# Side-chain edits at a nanobody's interface with a UPF0102 protein

The starting design was a 120-residue nanobody set against a helix and the neighboring strands and loops of its target, the UPF0102 protein SAMN04515660_2573 from Pseudomonadota.

Target sequence: MTTKIPPRRATGDRFEAAARRFLEARGLRVVQANFNCRHGEIDLVMRDGDTVVFVEVRYRRGQAFGGAAASVTAAKRRRVISAAHVWMAGRPYDARRPCRFDVLAFEGDRVEWIPNAFEA

Starting binder sequence: DVQLVESGGGLVQAGGSLRLSCAASGFTFSNYYMYWGRQAPGKGREWVSLIDPDGSDTAYASSVKGRFTISRDNAKNTLYLQMNNLKPEDTALYYCAKGGGRYHLGPASWGQGTQVTVSS

Co-folded model of the target and the binder:
């Protein structure tokens, strides 16, 4: 019998993998996972046809208050937008593509996908 | 039409400094991320730095971090790049660029460029 240990980092990795699978089933293609720069981070960079999609993956943690999984703070939005600009600057072949910012929120076994959740 | 006119390039010895300017017109300058990029002889264009619309957030390519400083004056519609401790590998044609709108994040409109030559 395998004893389940609920590590926080492993839980986040599972939700990122689940988010990728969910979006791939809906026709998106992964370009990059876990992009980091000093100004912020992007959980997933995907393609929806010609469009670059920057995805914020959210999930319930045991310490969360309020439980509003779909809400992204203004500060988090600014950091994601800043990271997206850095990502685009480093990829000249993608620079002309349209883009959008999506949120994929997990709450238990349910997933909520919010396309165009916020604008740059 | 968007116009971006770079100036301030020239010949400088290694260890020296230059300040580039980019005069912008044909759009509401203060609404857009702005970029510096460069193209060395025989190489593709690479990004150098970016700055957000109000000037509060900046990012740099690793090759220039700590030596270059991007800034903007929204009252004068002017973008700047202060380049210190210049090295021969900084020799390139330097371009400024207007970022795309909220649906096209990457650099979209480029100036003609100003030449920077760093002698050893």
């Amino acid at each position: 019998m395998t004893t389940k240990i609920p590590p926080r980092r492993a839980t986040g990795d599972r939700f990122e993998a689940a988010a990728r699978r969910f979006l791939e089933a809906r026709g998106l293609r992964v370009v990059q996972a876990n992009f980091n720069c000093r100004h912020g981070e992007i959980d997933l960079v995907m393609r929806d046809g010609d469009t670059v999609v920057f995805v914020e993956v959210r999930y319930r943690r045991g310490q969360a208050f309020g439980g509003a999984a779909a809400s992204v703070t203004a500060a988090k939005r600014r950091r994601v937008i800043s990271a997206a600009h850095v990502w685009m600057a480093g990829r000249p072949y993608d620079a002309r593509r349209p883009c959008r910012f999506d949120v994929l929120a997990f709450e238990g076994d349910r997933v909520e996908w919010i396309p165009n959740a916020f604008e740059a | 039409d968007v116009q971006l006119v770079e100036s301030g390039g020239g010949l400088v010895q290694a260890g020296g400094s230059l300040r580039l300017s980019c005069a912008a017109s044909g759009f509401t300058f203060s609404n857009y991320y702005m970029y510096w990029g460069r193209q060395a002889p025989g190489k593709g264009r690479e990004w150098v730095s970016l700055i957000d619309p109000d000037g509060s957030d900046t990012a740099y390519a690793s090759s220039v971090k700590g030596r270059f400083t991007i800034s903007r004056d929204n009252a004068k519609n002017t973008l700047y790049l202060q380049m210190n401790n210049l090295k021969p590998e900084d020799t390139a044609l330097y371009y400024c660029a207007k970022g795309g709108g909220r649906y096209h994040l990457g650099p979209a409109s480029w100036g003609q460029g100003t030449q920077v030559t760093v002698s050893s």

Numbering runs sequentially along each chain and follows no antibody convention. Every structure and every change in binding described here was computed, not measured.

All three binding loops, or CDRs, took part. In CDR1, Y33 lay against target H85, while Y35 hydrogen-bonded to that histidine and touched target A89. Framework W47 and CDR2 L50 together covered H85, V86 and A89 on the same target helix. Also in CDR2, D57 hydrogen-bonded to target H39 and S82, and T58 made a backbone hydrogen bond to H39. Framework K65 sat near the similarly charged target R38. CDR3 residues 102 to 105 reached from target E119 across the C99 strand to the helix.

## 1. Y103R/L105R

Y103R/L105R was classed as reducing predicted affinity, so the start remained the running best. Binder Y103 had paired its backbone with that of target C99, and L105 had nestled among target A84, H85, C99 and F101. The candidate had no reliable pose. Burying arginine's charge in that largely nonpolar patch was a plausible cost, although the two edits were not separated.

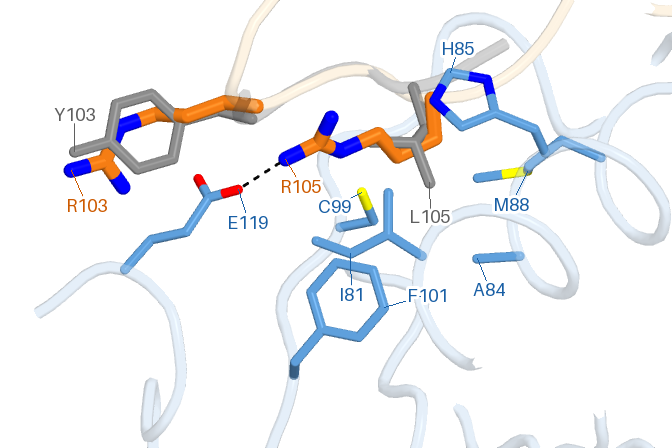
Y103R/L105R near target A84, H85, C99, F101 and E119, with old side chains gray, new ones orange and target residues blue. Dashes in these pictures mark polar contacts in a single prediction; the text counts only contacts that most of the models share.

## 2. Y35H/R102P

Y35H/R102P was predicted to leave the binder holding the target more tightly. Binder H35 only grazed target A89 and lacked tyrosine's hydrogen bond to H85. P102 gave up arginine's salt bridge with target E119 and merely brushed C99 and A120, but binder Y103 now rested against E119. Proline restricts the backbone and may have steadied CDR3, though neither edit could be credited alone. Both entered the running best.

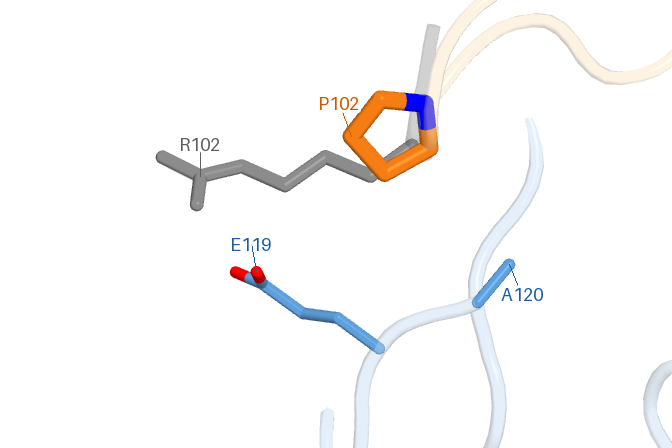
R102P beside target E119 and A120.

## 3. A59K

With A59K, the modelled binder appeared to bind far less tightly, and the edit was dropped. The small CDR2 alanine had touched V86 on the target helix, whereas the lysine candidate could not be placed with confidence. A positive charge may have been unwelcome between that nonpolar valine and target R38.

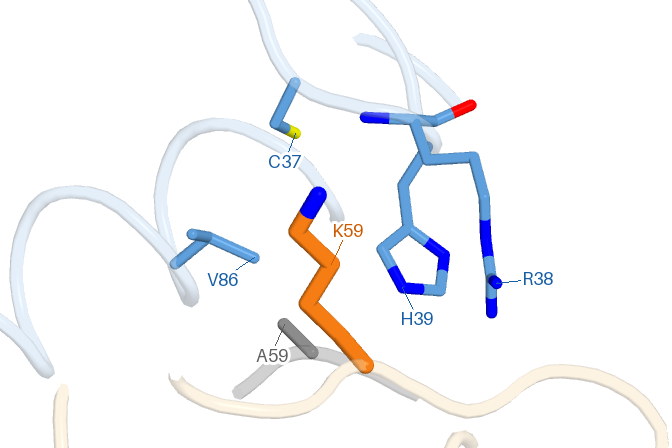
A59K among target C37, R38, H39 and V86.

## 4. L50F/Y103A

With L50F/Y103A in place, predicted binding fell sharply, and the running best stood. Binder L50 had fitted against target H85 and V86, while Y103 both leaned on target E119 and hydrogen-bonded to it. No dependable pose emerged. Phenylalanine may have crowded the helix, and alanine was probably too short to reach E119.

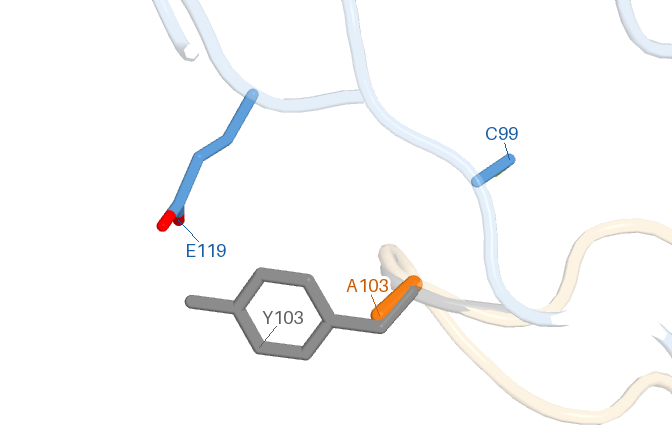
Y103A beside target C99 and E119.

## 5. L105F/G106N

L105F/G106N was a large predicted impairment and was not kept. Binder L105, which now also contacted target M88, had sat between helix and strand, with G106 skimming target M88 and A95. The new contacts were unresolved, but a rigid ring and a side chain replacing glycine may have demanded too much room.

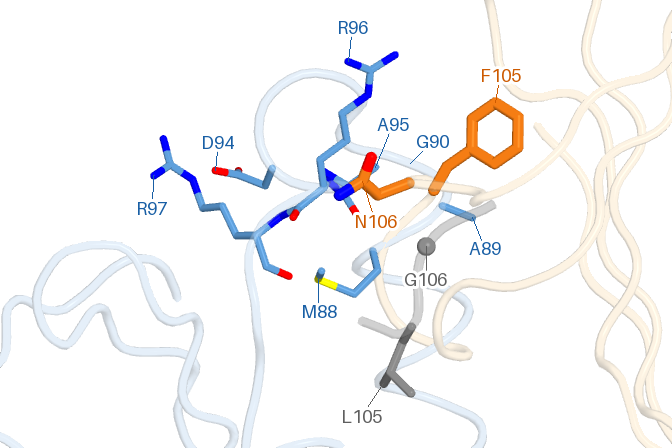
L105F/G106N laid onto the earlier pose, near target M88, A89, A95 and R96.

## 6. L50F/Y103E

L50F/Y103E was classed as strongly reducing computed affinity, leaving the running best unchanged. The candidate had no trustworthy placement. Glutamate at binder position 103 would put a negative charge where tyrosine had met the negative target E119. Repulsion was therefore possible, but so was a poor fit of binder F50 against target H85 and V86.

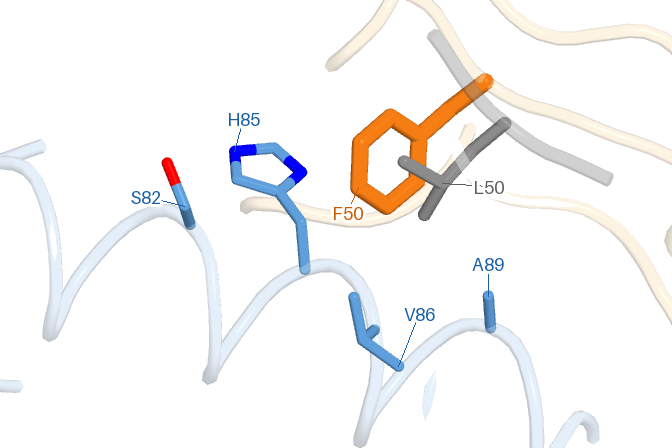
L50F facing target S82, H85, V86 and A89.

## 7. H104N

H104N was expected to leave binding much weaker and was set aside. Binder H104 had lain against P98 in a target loop, and without it no convincing pose was found. This single edit showed the position's sensitivity. Aromatic rings often stack well on proline, and asparagine's smaller amide may have offered too little surface.

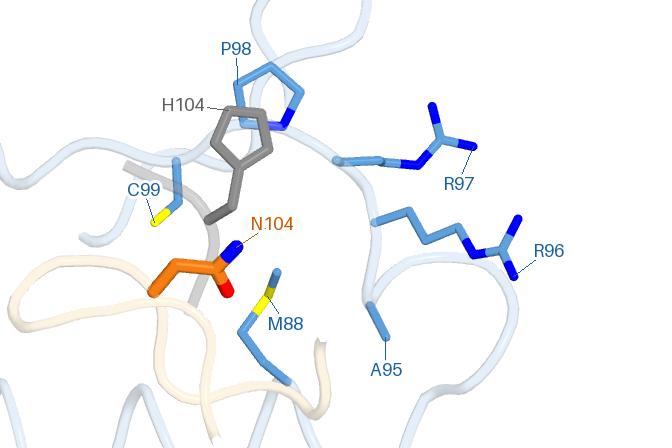
H104N superimposed on the earlier pose, near target R96, R97, P98 and C99.

## 8. Y33L/D57S

With Y33L/D57S, the binder appeared in the prediction to bind far more weakly, so neither edit was retained. Binder Y33 had covered target H85, and D57 had hydrogen-bonded to target H39. Leucine lacks a flat aromatic face and serine has less reach than aspartate, but without a settled pose either explanation remained tentative.

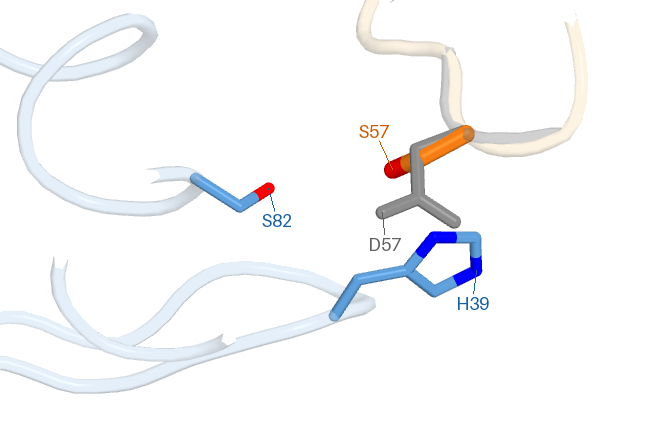
D57S laid onto the earlier pose, beside target H39 and S82.

## 9. L50I/L105I

With L50I/L105I in place, computed binding dropped steeply, and both leucines stayed. Each had contacted target H85, with binder L50 also meeting V86 and L105 reaching the target strand. The candidate's position was uncertain. Isoleucine has leucine's size but branches closer to the backbone, suggesting that shape mattered at one or both sites.

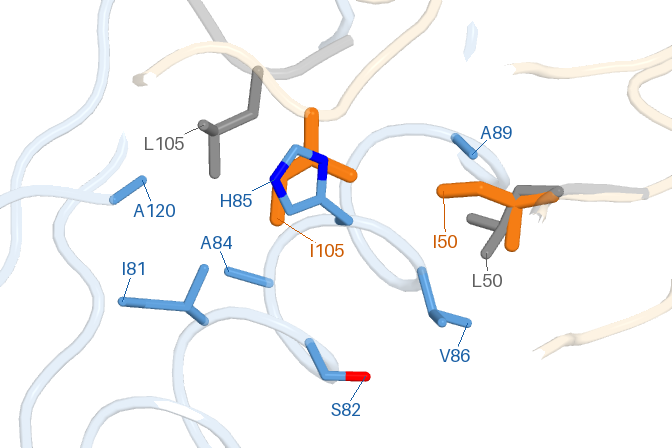
L50I/L105I overlaid on the earlier pose, near target A84, H85, V86 and A89.

## 10. Y33T/Y103W

Y33T/Y103W was a severe impairment in the prediction and went no further. No reliable arrangement showed its contacts. Threonine would offer target H85 less surface than binder Y33 had, while tryptophan would present target E119 with a larger ring and a relocated hydrogen-bond donor. Either could have been responsible.

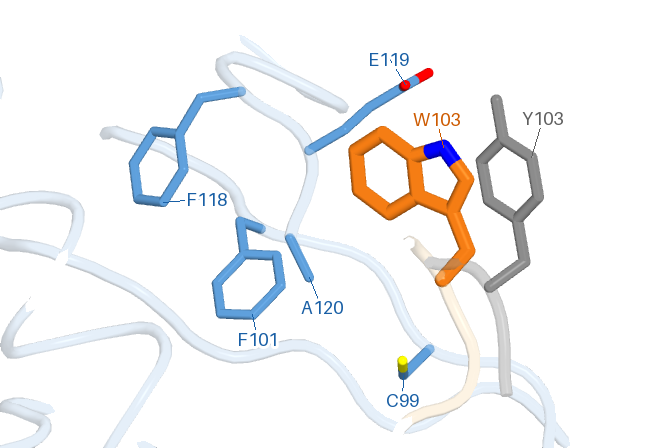
Y103W laid onto the earlier pose, near target C99, F101, F118 and E119.

## 11. L50V/S56P

L50V/S56P was classed as greatly reducing predicted affinity and was discarded. The pose was unresolved. Valine may have fallen short of target H85 and V86, which binder L50 had reached. Binder S56 had no consistent target contact, but proline there could have reshaped CDR2 and moved its neighbors.

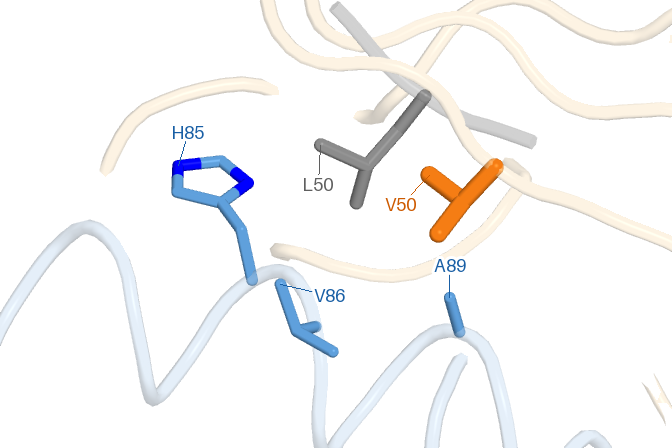
L50V facing target H85, V86 and A89.

## 12. Y103L

Y103L was predicted to leave the binder holding far less tightly, so tyrosine remained. No dependable pose was obtained. Leucine could in principle make the same backbone hydrogen bond with target C99, which pointed to the side chain: tyrosine's ring and hydroxyl probably suited target E119 better than a purely nonpolar branch.

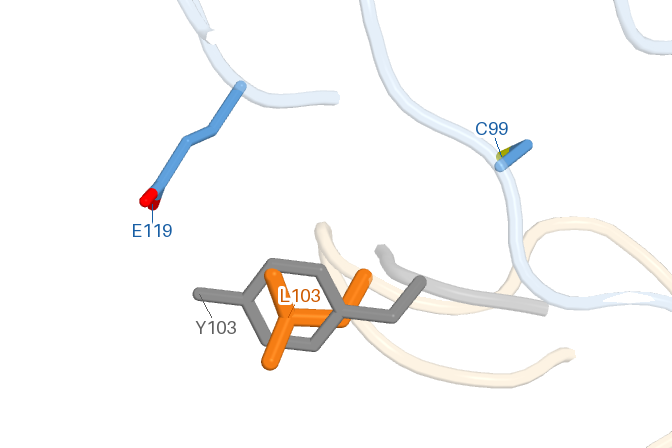
Y103L beside target C99 and E119.

## 13. D57H

With D57H, the modelled binder appeared to bind more tightly, and the edit joined Y35H/R102P in the running best. Binder D57 had touched and hydrogen-bonded to target H39. Histidine kept the packing without that bond, reached target R78 and hydrogen-bonded to target S82. Its broader ring, which still carries polar nitrogens, may have bridged the target's loop and helix more fully.

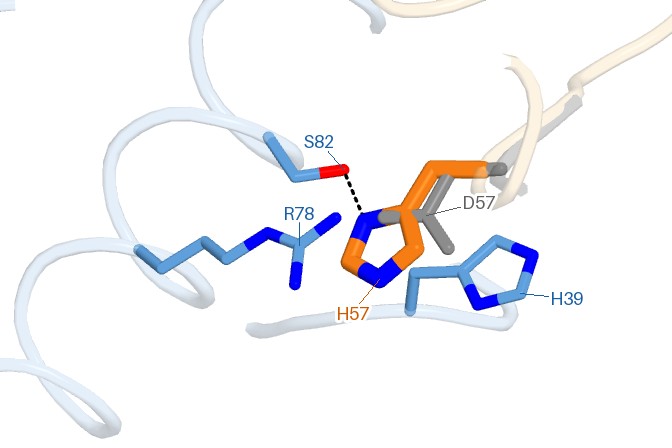
D57H among target H39, R78 and S82.

## 14. H57R/L105I

With H57R/L105I in place, predicted binding fell a long way, and the running best held. The candidate could not be positioned reliably. Arginine would bring a positive charge to where binder H57 had met target R78. L105I, also present in candidate 9, could equally have spoiled the fit around target A84 and F101.

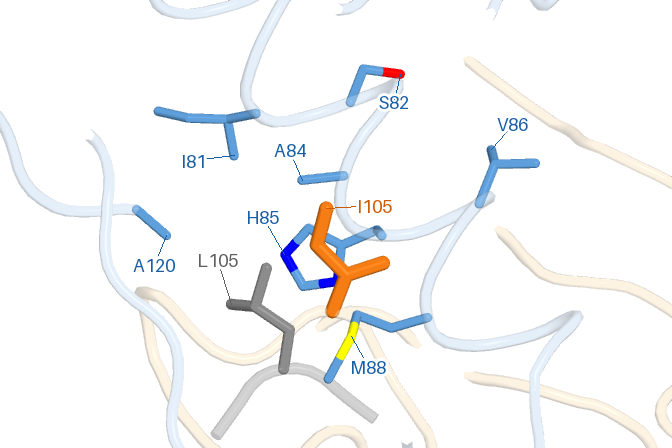
L105I superimposed on the earlier pose, near target I81, A84, H85 and M88.

## 15. Y33S/H104W

Y33S/H104W was a large computed impairment and was not carried forward. Serine removed the binder ring that had covered target H85, while tryptophan enlarged the one against target P98. Lost surface or excess bulk might have explained the result, but there was no credible pose to distinguish them.

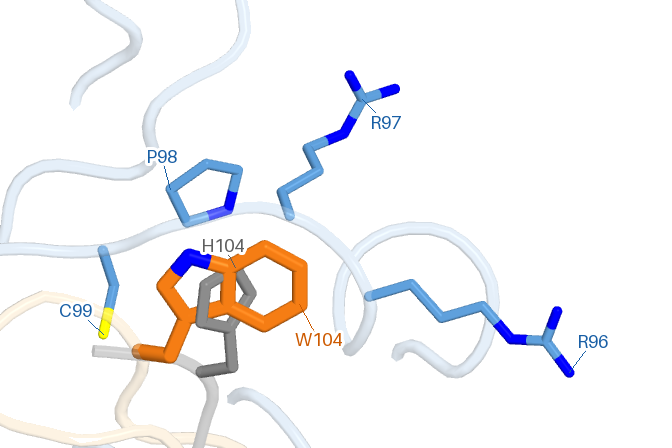
H104W beside target R96, R97, P98 and C99.

## 16. L50Y/L105F

L50Y/L105F was classed as sharply reducing modelled affinity, and the running best kept its leucines. Both had fitted around target H85, and their replacements gave no firm pose. Larger, stiffer aromatic groups may have held the binder away from the helix at either site.

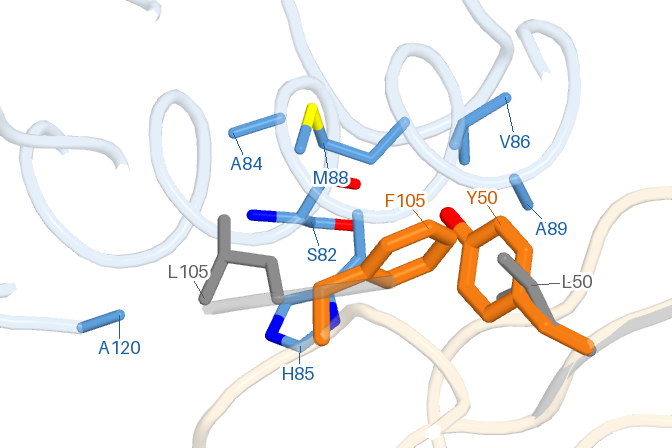
L50Y/L105F laid onto the earlier pose, near target A84, H85, V86 and M88.

## 17. H57T/A59W

H57T/A59W was predicted to leave binding tighter, and both edits entered the running best. Binder T57 still touched target H39 but gave up histidine's contacts with R78 and S82. Where binder A59 had reached only target V86, tryptophan spread over R38, S82 and V86 and hydrogen-bonded to the R38 backbone.

Elsewhere, binder Y33 gained a hydrogen bond to target S82, H35 settled against target A89, and T58 made a backbone hydrogen bond to target R38, while L105 lost target M88. Tryptophan's broad ring and NH donor plausibly drove the gain, though the smaller threonine may have made room for it.

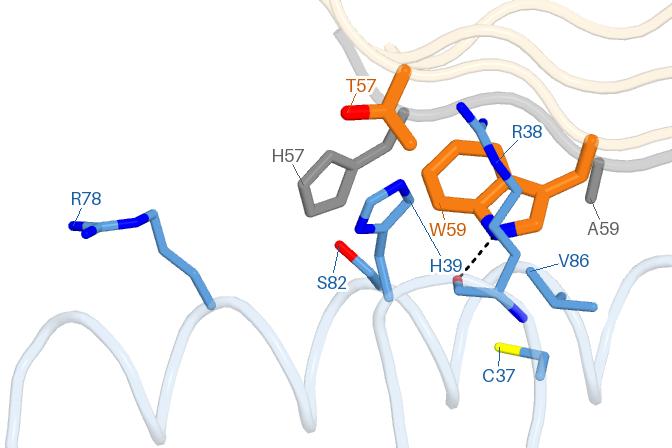
H57T/A59W among target R38, H39, R78, S82 and V86.

## 18. L50F/H104N

With L50F/H104N, the modelled binder appeared to bind much less tightly, and neither edit was kept. Binder F50 still met target H85 and V86, but N104 only skimmed target R96 through C99, where histidine had rested on P98.

Binder W47 gained contacts with target M88 and A95, and the backbone bond of T58 moved from target R38 to H39. Binder H35 lost its packing against target A89, and W59 lost its bond to target R38. Together these suggested a shifted interface. H104N had been damaging alone in candidate 7, so the share due to L50F remained unclear.

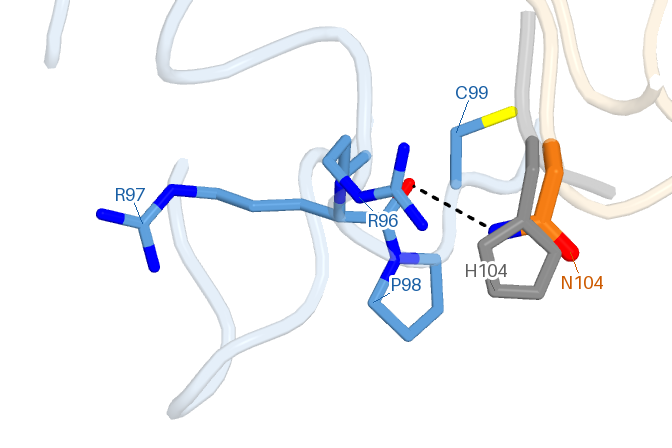
H104N beside target R96, R97, P98 and C99.

## The final design and what the target favors

Candidate 17 was the best overall, carrying Y35H/D57T/A59W/R102P relative to the start. Its predicted binding was far better than the starting design's, and its interface was modelled with moderate confidence.

Final binder sequence: DVQLVESGGGLVQAGGSLRLSCAASGFTFSNYYMHWGRQAPGKGREWVSLIDPDGSTTWYASSVKGRFTISRDNAKNTLYLQMNNLKPEDTALYYCAKGGGPYHLGPASWGQGTQVTVSS

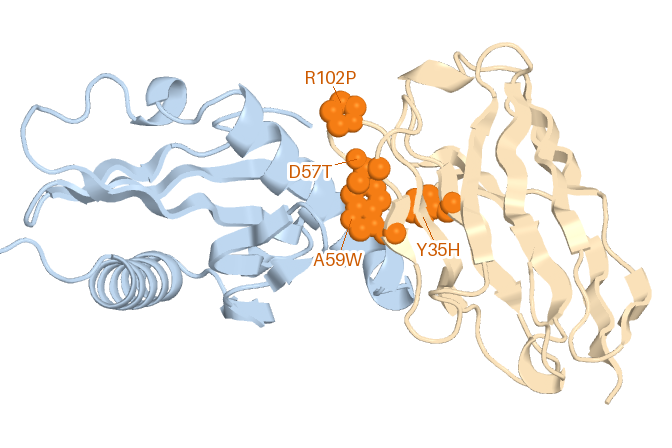
The whole final complex, with the target pale blue, the binder pale orange and side chains that differ from the start as orange spheres.

The predictions favored a binder that covered the target helix and held the structure on either side. In CDR3, they preferred tyrosine at 103, pairing with target C99 and engaging E119, and histidine at 104 against target P98. Single edits supported both preferences. Around target H85, they favored an aromatic binder Y33 and leucines at 50 and 105, although those positions were only changed alongside others.

Toward target R38 and H39, the predictions favored a broad, hydrogen-bonding tryptophan at binder position 59 with a small threonine at 57. When 59 was alanine, histidine at 57 did better than aspartate. Binder H35 and P102, which ended against target A89 and A120 respectively, were favored as a pair despite costing a hydrogen bond and a salt bridge.

The clearest binder edits to avoid were A59K, Y103L and H104N. With less certainty about individual causes, the predictions also disfavored removing the ring at 33, placing charge at 103 or 105, and altering the size or branching of the leucines at 50 and 105.